# Fitting an antibody to a P-II nitrogen regulator

A surface that mixes aromatic rings with charges of both signs poses a chemical problem: a binder must cover the greasy parts without stranding charged groups away from water. Here that surface belongs to a P-II family nitrogen regulator from Eubacteriaceae, and the binder is an antibody Fv.

Target: MKFSRVEIVTDNAKLETLLSAVGQYGISGITVYQVLGCGVQYGSKEYEGESKKTPTLLPKQVAMVVMPTDQVDAFLKFVSEELYTGHIGDGKIFVSDIQEIMRVRTGEVGIEALEPQKH

Starting design: VH: EVQLVESGGGLVQPGGSLRLSCAASGFTISDYAMTWVRQAPGKGLEWVSVIITKGSTEYADSVKGRFTISRHNSKNTLFLQMNSLRAEDTAVYYCARIEWFRRFDVWGQGTTVTVSS VL: DIQMTQSPSSLSASVGDRVTITCRASQSIRSRLNWYQQKPGKAPKLLIFAADLLFTGAPSRFSGSGSGTDFTLTISSLQPEDFATYYCQQSNSNFLTTFGQGTKLEIK

Predicted structure:
Amino acid sequence: MKFSRVEIVTDNAKLETLLSAVGQYGISGITVYQVLGCGVQYGSKEYEGESKKTPTLLPKQVAMVVMPTDQVDAFLKFVSEELYTGHIGDGKIFVSDIQEIMRVRTGEVGIEALEPQKH
Amino acid sequence: EVQLVESGGGLVQPGGSLRLSCAASGFTISDYAMTWVRQAPGKGLEWVSVIITKGSTEYADSVKGRFTISRHNSKNTLFLQMNSLRAEDTAVYYCARIEWFRRFDVWGQGTTVTVSS
Amino acid sequence: DIQMTQSPSSLSASVGDRVTITCRASQSIRSRLNWYQQKPGKAPKLLIFAADLLFTGAPSRFSGSGSGTDFTLTISSLQPEDFATYYCQQSNSNFLTTFGQGTKLEIK
Repeated sequence: MKFSRVEIVTDNAKLETLLSAVGQYGISGITVYQVLGCGVQYGSKEYEGESKKTPTLLPKQVAMVVMPTDQVDAFLKFVSEELYTGHIGDGKIFVSDIQEIMRVRTGEVGIEALEPQKH
Repeated sequence: EVQLVESGGGLVQPGGSLRLSCAASGFTISDYAMTWVRQAPGKGLEWVSVIITKGSTEYADSVKGRFTISRHNSKNTLFLQMNSLRAEDTAVYYCARIEWFRRFDVWGQGTTVTVSS
Repeated sequence: DIQMTQSPSSLSASVGDRVTITCRASQSIRSRLNWYQQKPGKAPKLLIFAADLLFTGAPSRFSGSGSGTDFTLTISSLQPEDFATYYCQQSNSNFLTTFGQGTKLEIK
């Protein structure tokens, strides 16, 4: 089974909305971490402008979840419908492959490492 | 294999009470939102109640105040306590597991409740 | 309350036909609609969720479309095992959900 890591770069208000919307479902573990970031600007002169030579880093948050790759498209649609309206300033979502998942306590790998723990 | 098995249905008089059980296997019930759905004879599906992972509950207006959804995590079992039963509560009662988009991805086979004199 | 109205209530068709079933919501539910198949004496089975996403294990001849208030379930080439009752379900509210009244698909 293939796994993907989904990372949602967003602001605090959208993150709270996401966590509230998923809190009623059986989505396995969400990890949140704080970052600093700046937007990518379209071929604008900001890369060459005097006051624009220093990127402005703003506080952002990343929600990270690991899931089977075949669920990713559905999850992206869910996030889009719950969080994003298509307006300028919407966050970004990154999807990457995960080679292996292991539960440290039991040594379980793959899907069993993501399932609720058993004795 | 993921399974849900309902039990506890039967014949009961109006005003009576009945407790339905839904035993889960192949997954831990407290990790999912769980729901009851009923179907009166010859009729469509009607949502009844939900309990979410953190324990909050909601009910359809038709059963609010009379029915109580609960779970016992160590028994891996969902319950529906039905009080003040009425003839219109006659139905097959299904339990189901909820995934996001409120899709009911796993269903039991149902247990029949008949409310009549 | 969000009312879900399915059309038609029943439908007769032959094996190999292309069949469409519609579901209408009383207010916008965006893409928050699921489709279920139910055979007599059996529990429902999920076919489509989020309007157009095929549930794992559902036959690829099933497809969904629509957003807002009008939704369609399509069976591209009807098979003998597809004669059943089909229900839509709105998933717009985080806590409340409703089903359409059902569409019975019968062999001609």

All structures and binding effects here are computed, and however believable, none has been measured. H: and L: mark the antibody's heavy and light chains, each numbered sequentially, and target residues have no prefix. Each round edits the best design so far and is compared with it.

## The heavy-chain loops and CDR-L2

What does H:D31→Q do in CDR-H1?

Result: It is predicted to be neutral and is not kept. The starting design has no reliably modelled position on the target. The glutamine rests against P116, but that brings no overall gain.

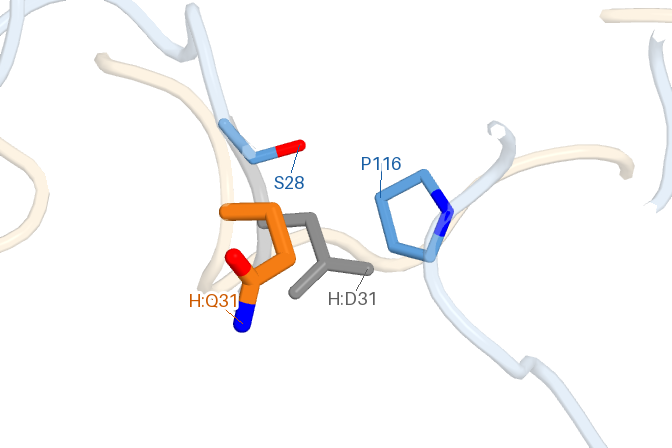
H:D31→Q near S28 and P116, with the old side chain gray, the new one orange and target residues blue. Throughout, dashed lines are the polar contacts of just the one model drawn; the text follows the consensus of the predictions, so the two can differ.

What about H:I98→F in CDR-H3?

Result: Predicted affinity falls, and the edit is dropped. Neither version docks convincingly, so contacts cannot explain why the ring fares worse.

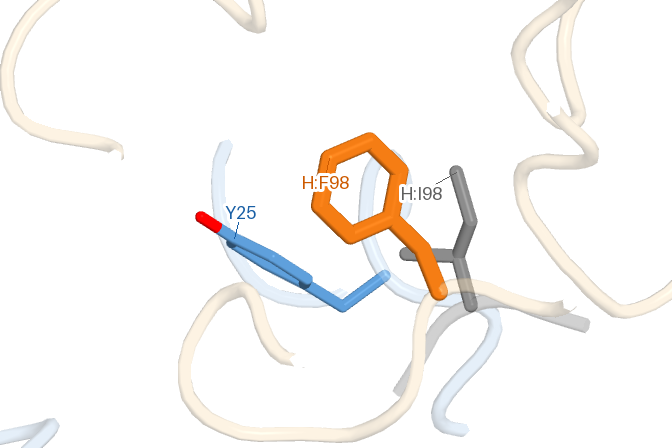
H:I98→F beside Y25.

How do H:I52→N and H:T53→V in CDR-H2 fare with L:D52→L and L:L53→V in CDR-L2?

Result: The set is predicted to impair binding and is discarded. Placement remains uncertain, and no single edit can be blamed.

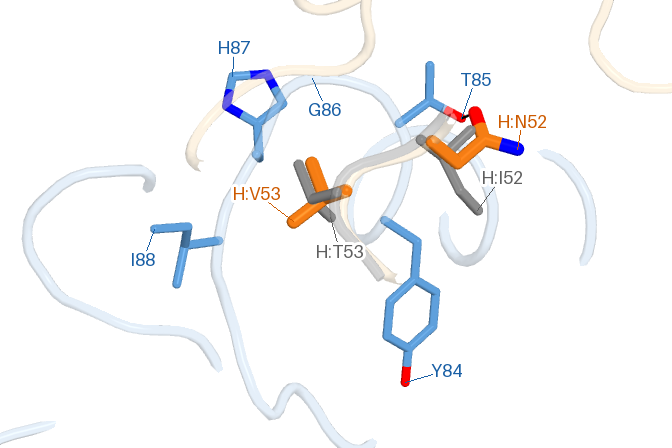
H:T53→V and H:I52→N near Y84 through I88, with the old binder laid onto the new pose.

What follows from H:T53→S with H:W100→I in CDR-H3?

Result: The pair is predicted to improve binding and is carried forward. The antibody now has a well-defined position, with H:I100 against I27 and F78, and H:S53 grazing G23, Q24 and G26. Isoleucine may fit this hydrophobic patch more easily than bulky tryptophan, though the edits are not tested separately.

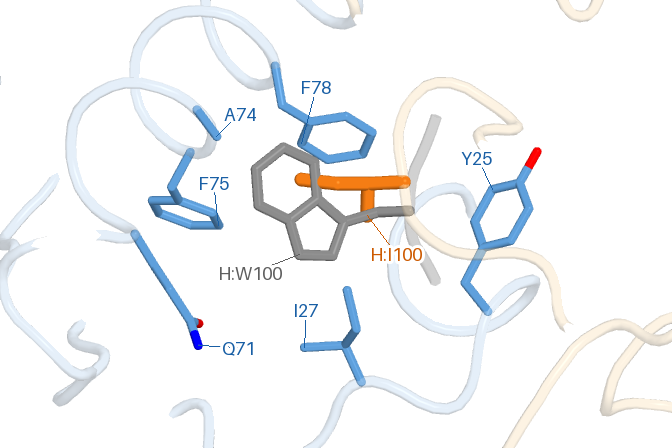
H:W100→I among Y25, I27, A74, F75 and F78.

## The hydrophobic patch and its borders

What happens with H:I100→V, L:L53→E and, in CDR-L1, L:S31→P and L:R32→E?

Result: Predicted affinity falls steeply, and the edits are rejected. Beforehand, L:S31 hydrogen-bonds to E81, L:R32 forms a salt bridge with E82, and L:L53 lies against A74 and K77. Afterwards no placement is reliable. Losing the hydroxyl, turning an acid toward E82 and reducing hydrophobic contact could all contribute.

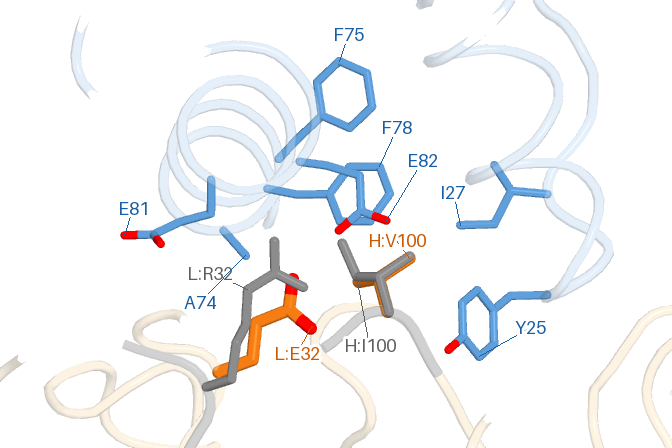
H:I100→V and L:R32→E near F78, E81 and E82, with the variant laid onto the earlier pose.

And H:I100→R with L:R32→N?

Result: This variant is predicted to bind far worse and is set aside, its docking uncertain. Arginine brings a charge to the position that meets I27 and F78, while asparagine cannot form the salt bridge to E82. Either may be costly.

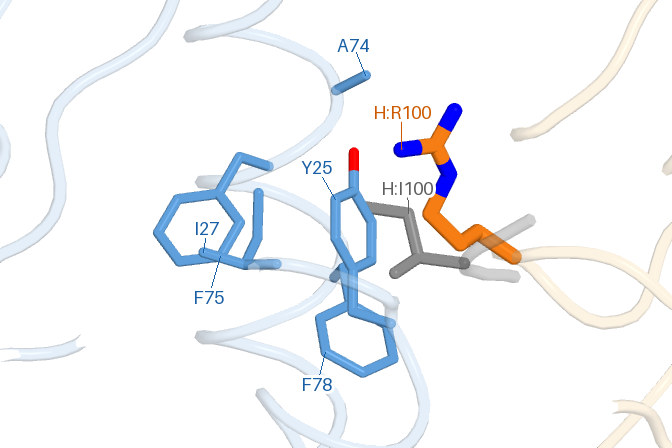
H:I100→R among Y25, I27, A74, F75 and F78.

How does H:D31→R work out with L:A50→T in CDR-L2?

Result: The pair is predicted to be deleterious and is not kept. Before the edits, H:D31 makes a backbone-to-backbone hydrogen bond with G26, while L:A50 touches K77 and hydrogen-bonds to it through the backbone. The variant has no dependable pose, perhaps because a larger side chain disturbs one of these close approaches.

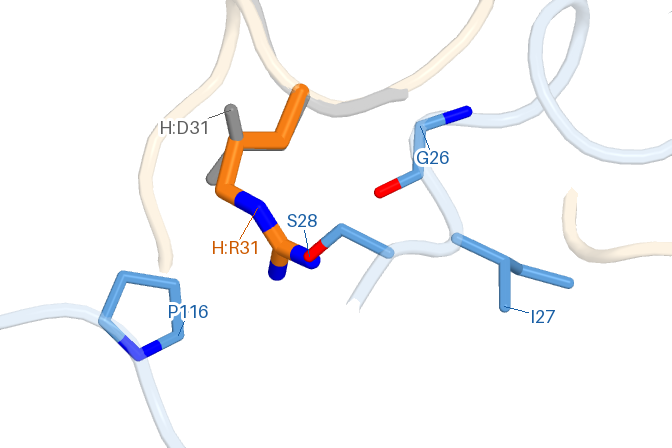
H:D31→R near G26, I27, S28 and P116, with the variant laid onto the earlier pose.

What comes of H:F101→L in CDR-H3 with L:R32→F?

Result: Predicted affinity holds about level, so the best design so far stands. H:L101 keeps the ring's contacts with K77 and F78 but trades E81 for A74. L:F32 lies against E81 and E82 without a salt bridge. Possibly in compensation, H:R102 pairs with E82 and H:I100 reaches F75.

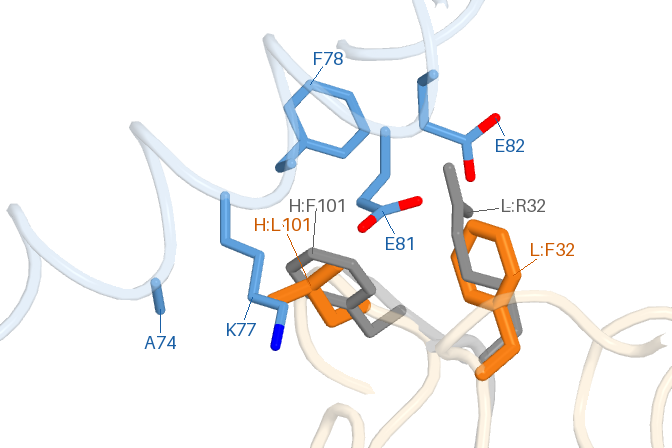
H:F101→L and L:R32→F beside A74, K77, F78, E81 and E82.

What does H:F101→L do alone?

Result: It is predicted to be neutral and is not adopted. Leucine again meets A74, K77 and F78, and H:I100 gains F75, but the links from L:S31 to E81 and L:R32 to E82 disappear. These shifts may cancel, and an aromatic ring seems unnecessary here.

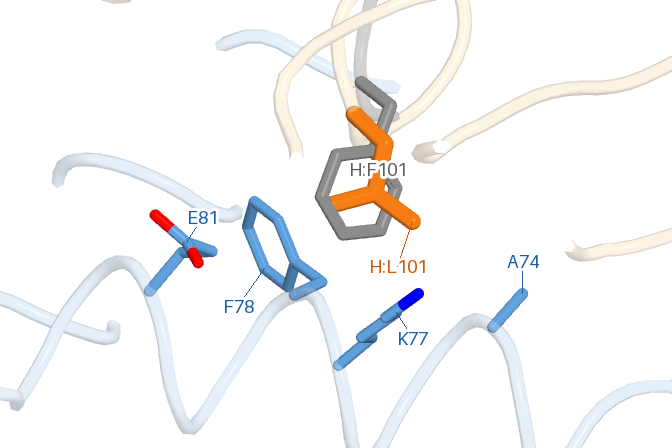
H:F101→L beside A74, K77, F78 and E81.

What does H:D31→Q do in the current design?

Result: It is predicted to boost binding and is kept. Contact with P116 replaces the backbone hydrogen bond to G26, plausibly because the longer, uncharged side chain lies well against proline. The same edit was neutral earlier, so its value seems to depend on the rest of the interface.

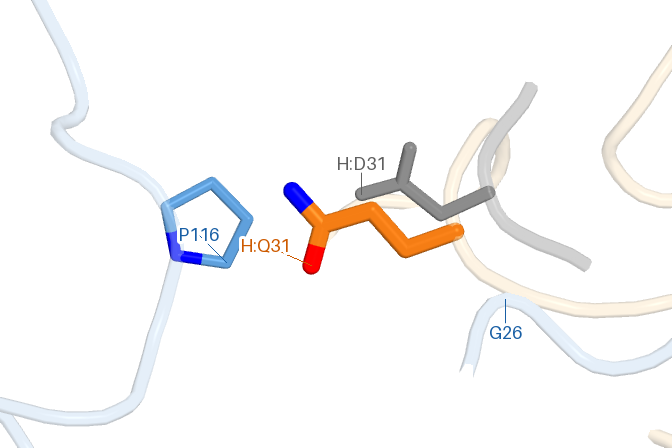
H:D31→Q near G26 and P116.

## The light chain along the target helix

How does H:E99→S in CDR-H3 fare with L:D52→E?

Result: The pair is predicted to diminish binding sharply and is rejected. H:E99 only brushes Y25, whereas L:D52 forms a salt bridge with K77, and the variant loses its defined position. Glutamate keeps the charge but may be too long for that bridge, or serine may alter the heavy-chain loop.

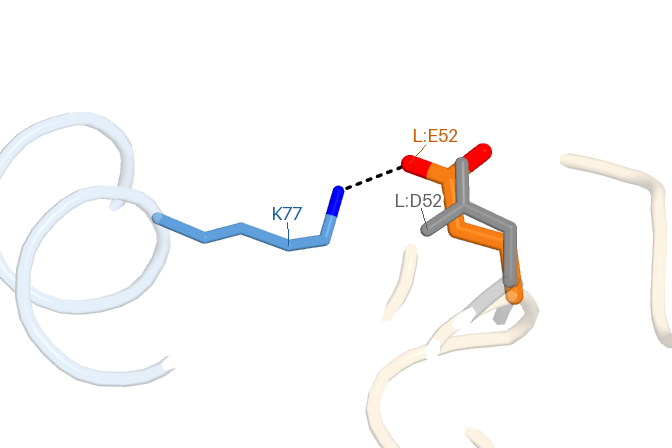
L:D52→E beside K77.

What about L:S31→H?

Result: Predicted affinity falls sharply, and serine stays. Its hydroxyl is well suited to the hydrogen bond with E81. With histidine the antibody no longer settles reliably, suggesting too little room for a ring.

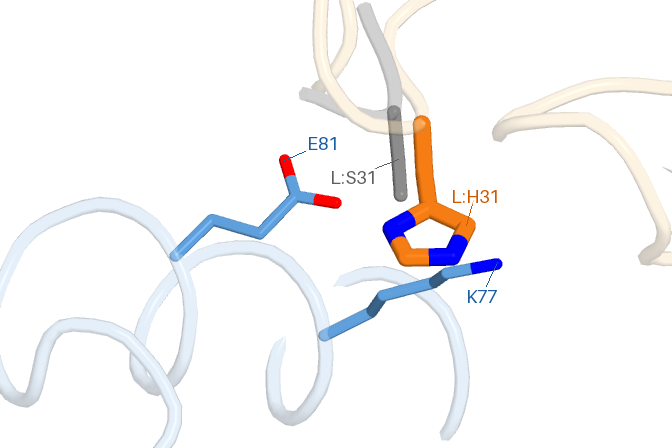
L:S31→H near K77 and E81.

And L:A50→P?

Result: This edit is predicted to be strongly deleterious and is dropped. Alanine offers K77 both close packing and a backbone hydrogen bond, while the proline variant has no trustworthy placement. Proline's rigid ring may distort the backbone or crowd the lysine.

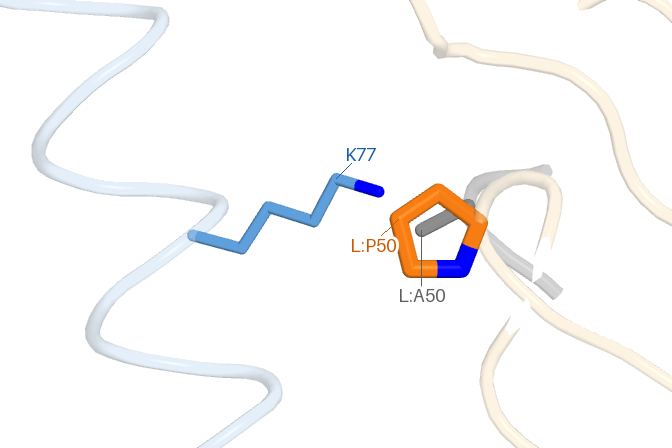
L:A50→P beside K77, with the variant laid onto the earlier pose.

What is the effect of L:L53→F?

Result: The design is predicted to bind about as well, and leucine remains. The ring keeps A74 and K77 and adds D73. H:S53 gains a hydrogen bond to the G23 backbone and H:I100 touches I27, but L:A50 stops packing against K77. The extra bulk appears tolerated without being useful.

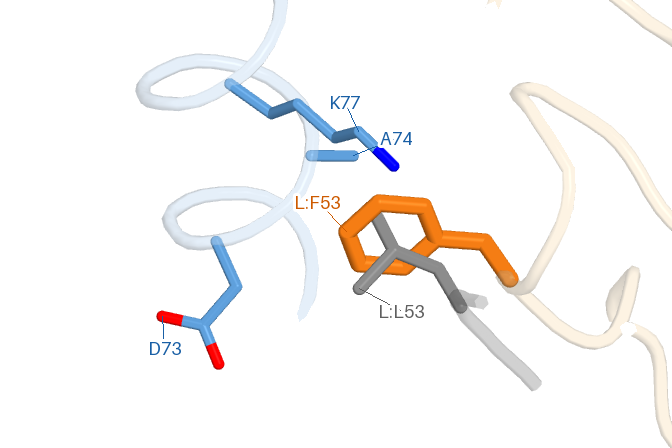
L:L53→F against D73, A74 and K77.

## Around Y25 and the glutamate pair

What does H:R102→N do in CDR-H3?

Result: Predicted affinity rises markedly, and the edit is carried forward. Arginine lies against Y25, which asparagine merely grazes. L:S31 gains a backbone hydrogen bond to E81 and L:R32 packs against F78, while H:F101 and L:R30 lose a contact and a hydrogen bond with E81, respectively. The smaller, neutral residue may let the light chain seat better, though the contacts do not fully explain so large a gain.

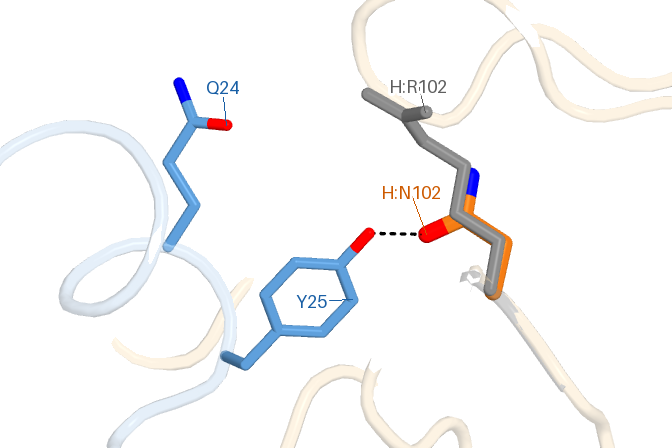
H:R102→N near Q24 and Y25.

What happens with L:R30→N in CDR-L1?

Result: It is predicted to impair binding, so arginine stays. Arginine only skims E81 and E82, but asparagine makes no lasting contact, and the new contacts of L:S31 and L:R32 vanish. A positive charge near the glutamates may help position the whole loop.

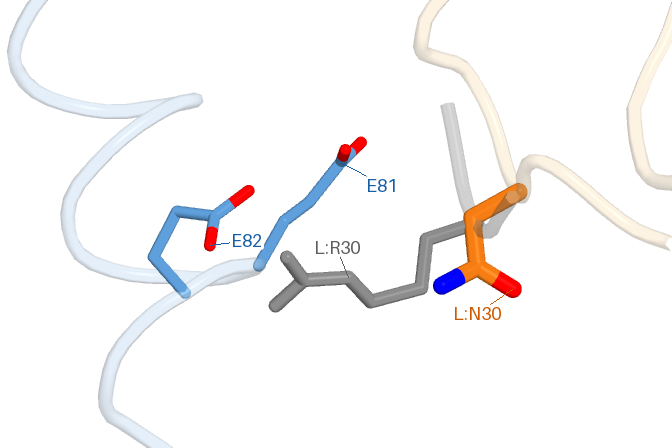
L:R30→N near E81 and E82.

How do H:Y32→N, H:I52→W and H:E99→Q fare with L:S91→G in CDR-L3?

Result: Together they are predicted to be beneficial and are kept. H:W52 packs against Q24 and Y25, where isoleucine only brushed Q24, and L:F95 leaves both. H:N32 and H:Q99 graze Y25 as their predecessors did, and L:G91, like serine, has no persistent contact. H:S53 gains a backbone-to-backbone hydrogen bond with Q24, and L:R30 a salt bridge with E82. Tryptophan's broad ring is a plausible contributor, but no edit is isolated.

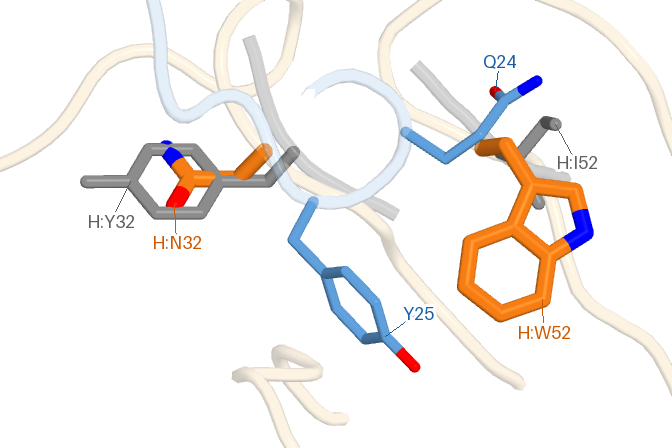
H:I52→W and H:Y32→N beside Q24 and Y25.

## The whole interface

The best design overall is predicted to bind far better than the start, with a confidently modelled interface. It carries H:D31→Q, H:Y32→N, H:I52→W, H:T53→S, H:E99→Q, H:W100→I, H:R102→N and L:S91→G.

Final design: VH: EVQLVESGGGLVQPGGSLRLSCAASGFTISQNAMTWVRQAPGKGLEWVSVIWSKGSTEYADSVKGRFTISRHNSKNTLFLQMNSLRAEDTAVYYCARIQIFNRFDVWGQGTTVTVSS VL: DIQMTQSPSSLSASVGDRVTITCRASQSIRSRLNWYQQKPGKAPKLLIFAADLLFTGAPSRFSGSGSGTDFTLTISSLQPEDFATYYCQQGNSNFLTTFGQGTKLEIK

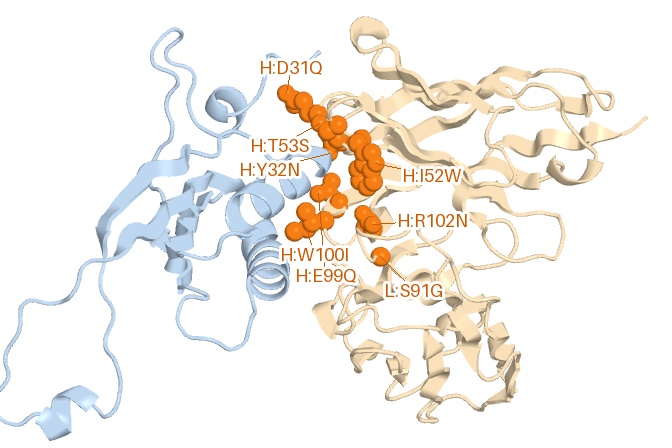
The final complex, with the target pale blue, the binder pale orange and side chains that differ from the start as orange spheres.

## What this target wants

The predictions favor a hydrophobic center, with H:I100 against Y25, A74, F75 and F78, and phenylalanine or leucine at H:101 against K77 and F78. Around Y25 they favor H:I98, the broad ring of H:W52 and the small, neutral H:N102, which hydrogen-bonds to the tyrosine in the final model. H:S53 bonds to the Q24 backbone, and H:Q31 covers P116.

On the light chain they favor complementary charges, with L:R30 and L:R32 facing the glutamates and L:D52 facing K77. Small residues suit the close approaches of L:S31 to E81 and L:A50 to K77, while L:53 accepts leucine or phenylalanine.

The predictions argue against histidine at L:31, proline at L:50, asparagine at L:30 and arginine at H:102. Charge at H:100, acid at L:32 and a longer acid at L:52 also look best avoided, though each appears only alongside other edits.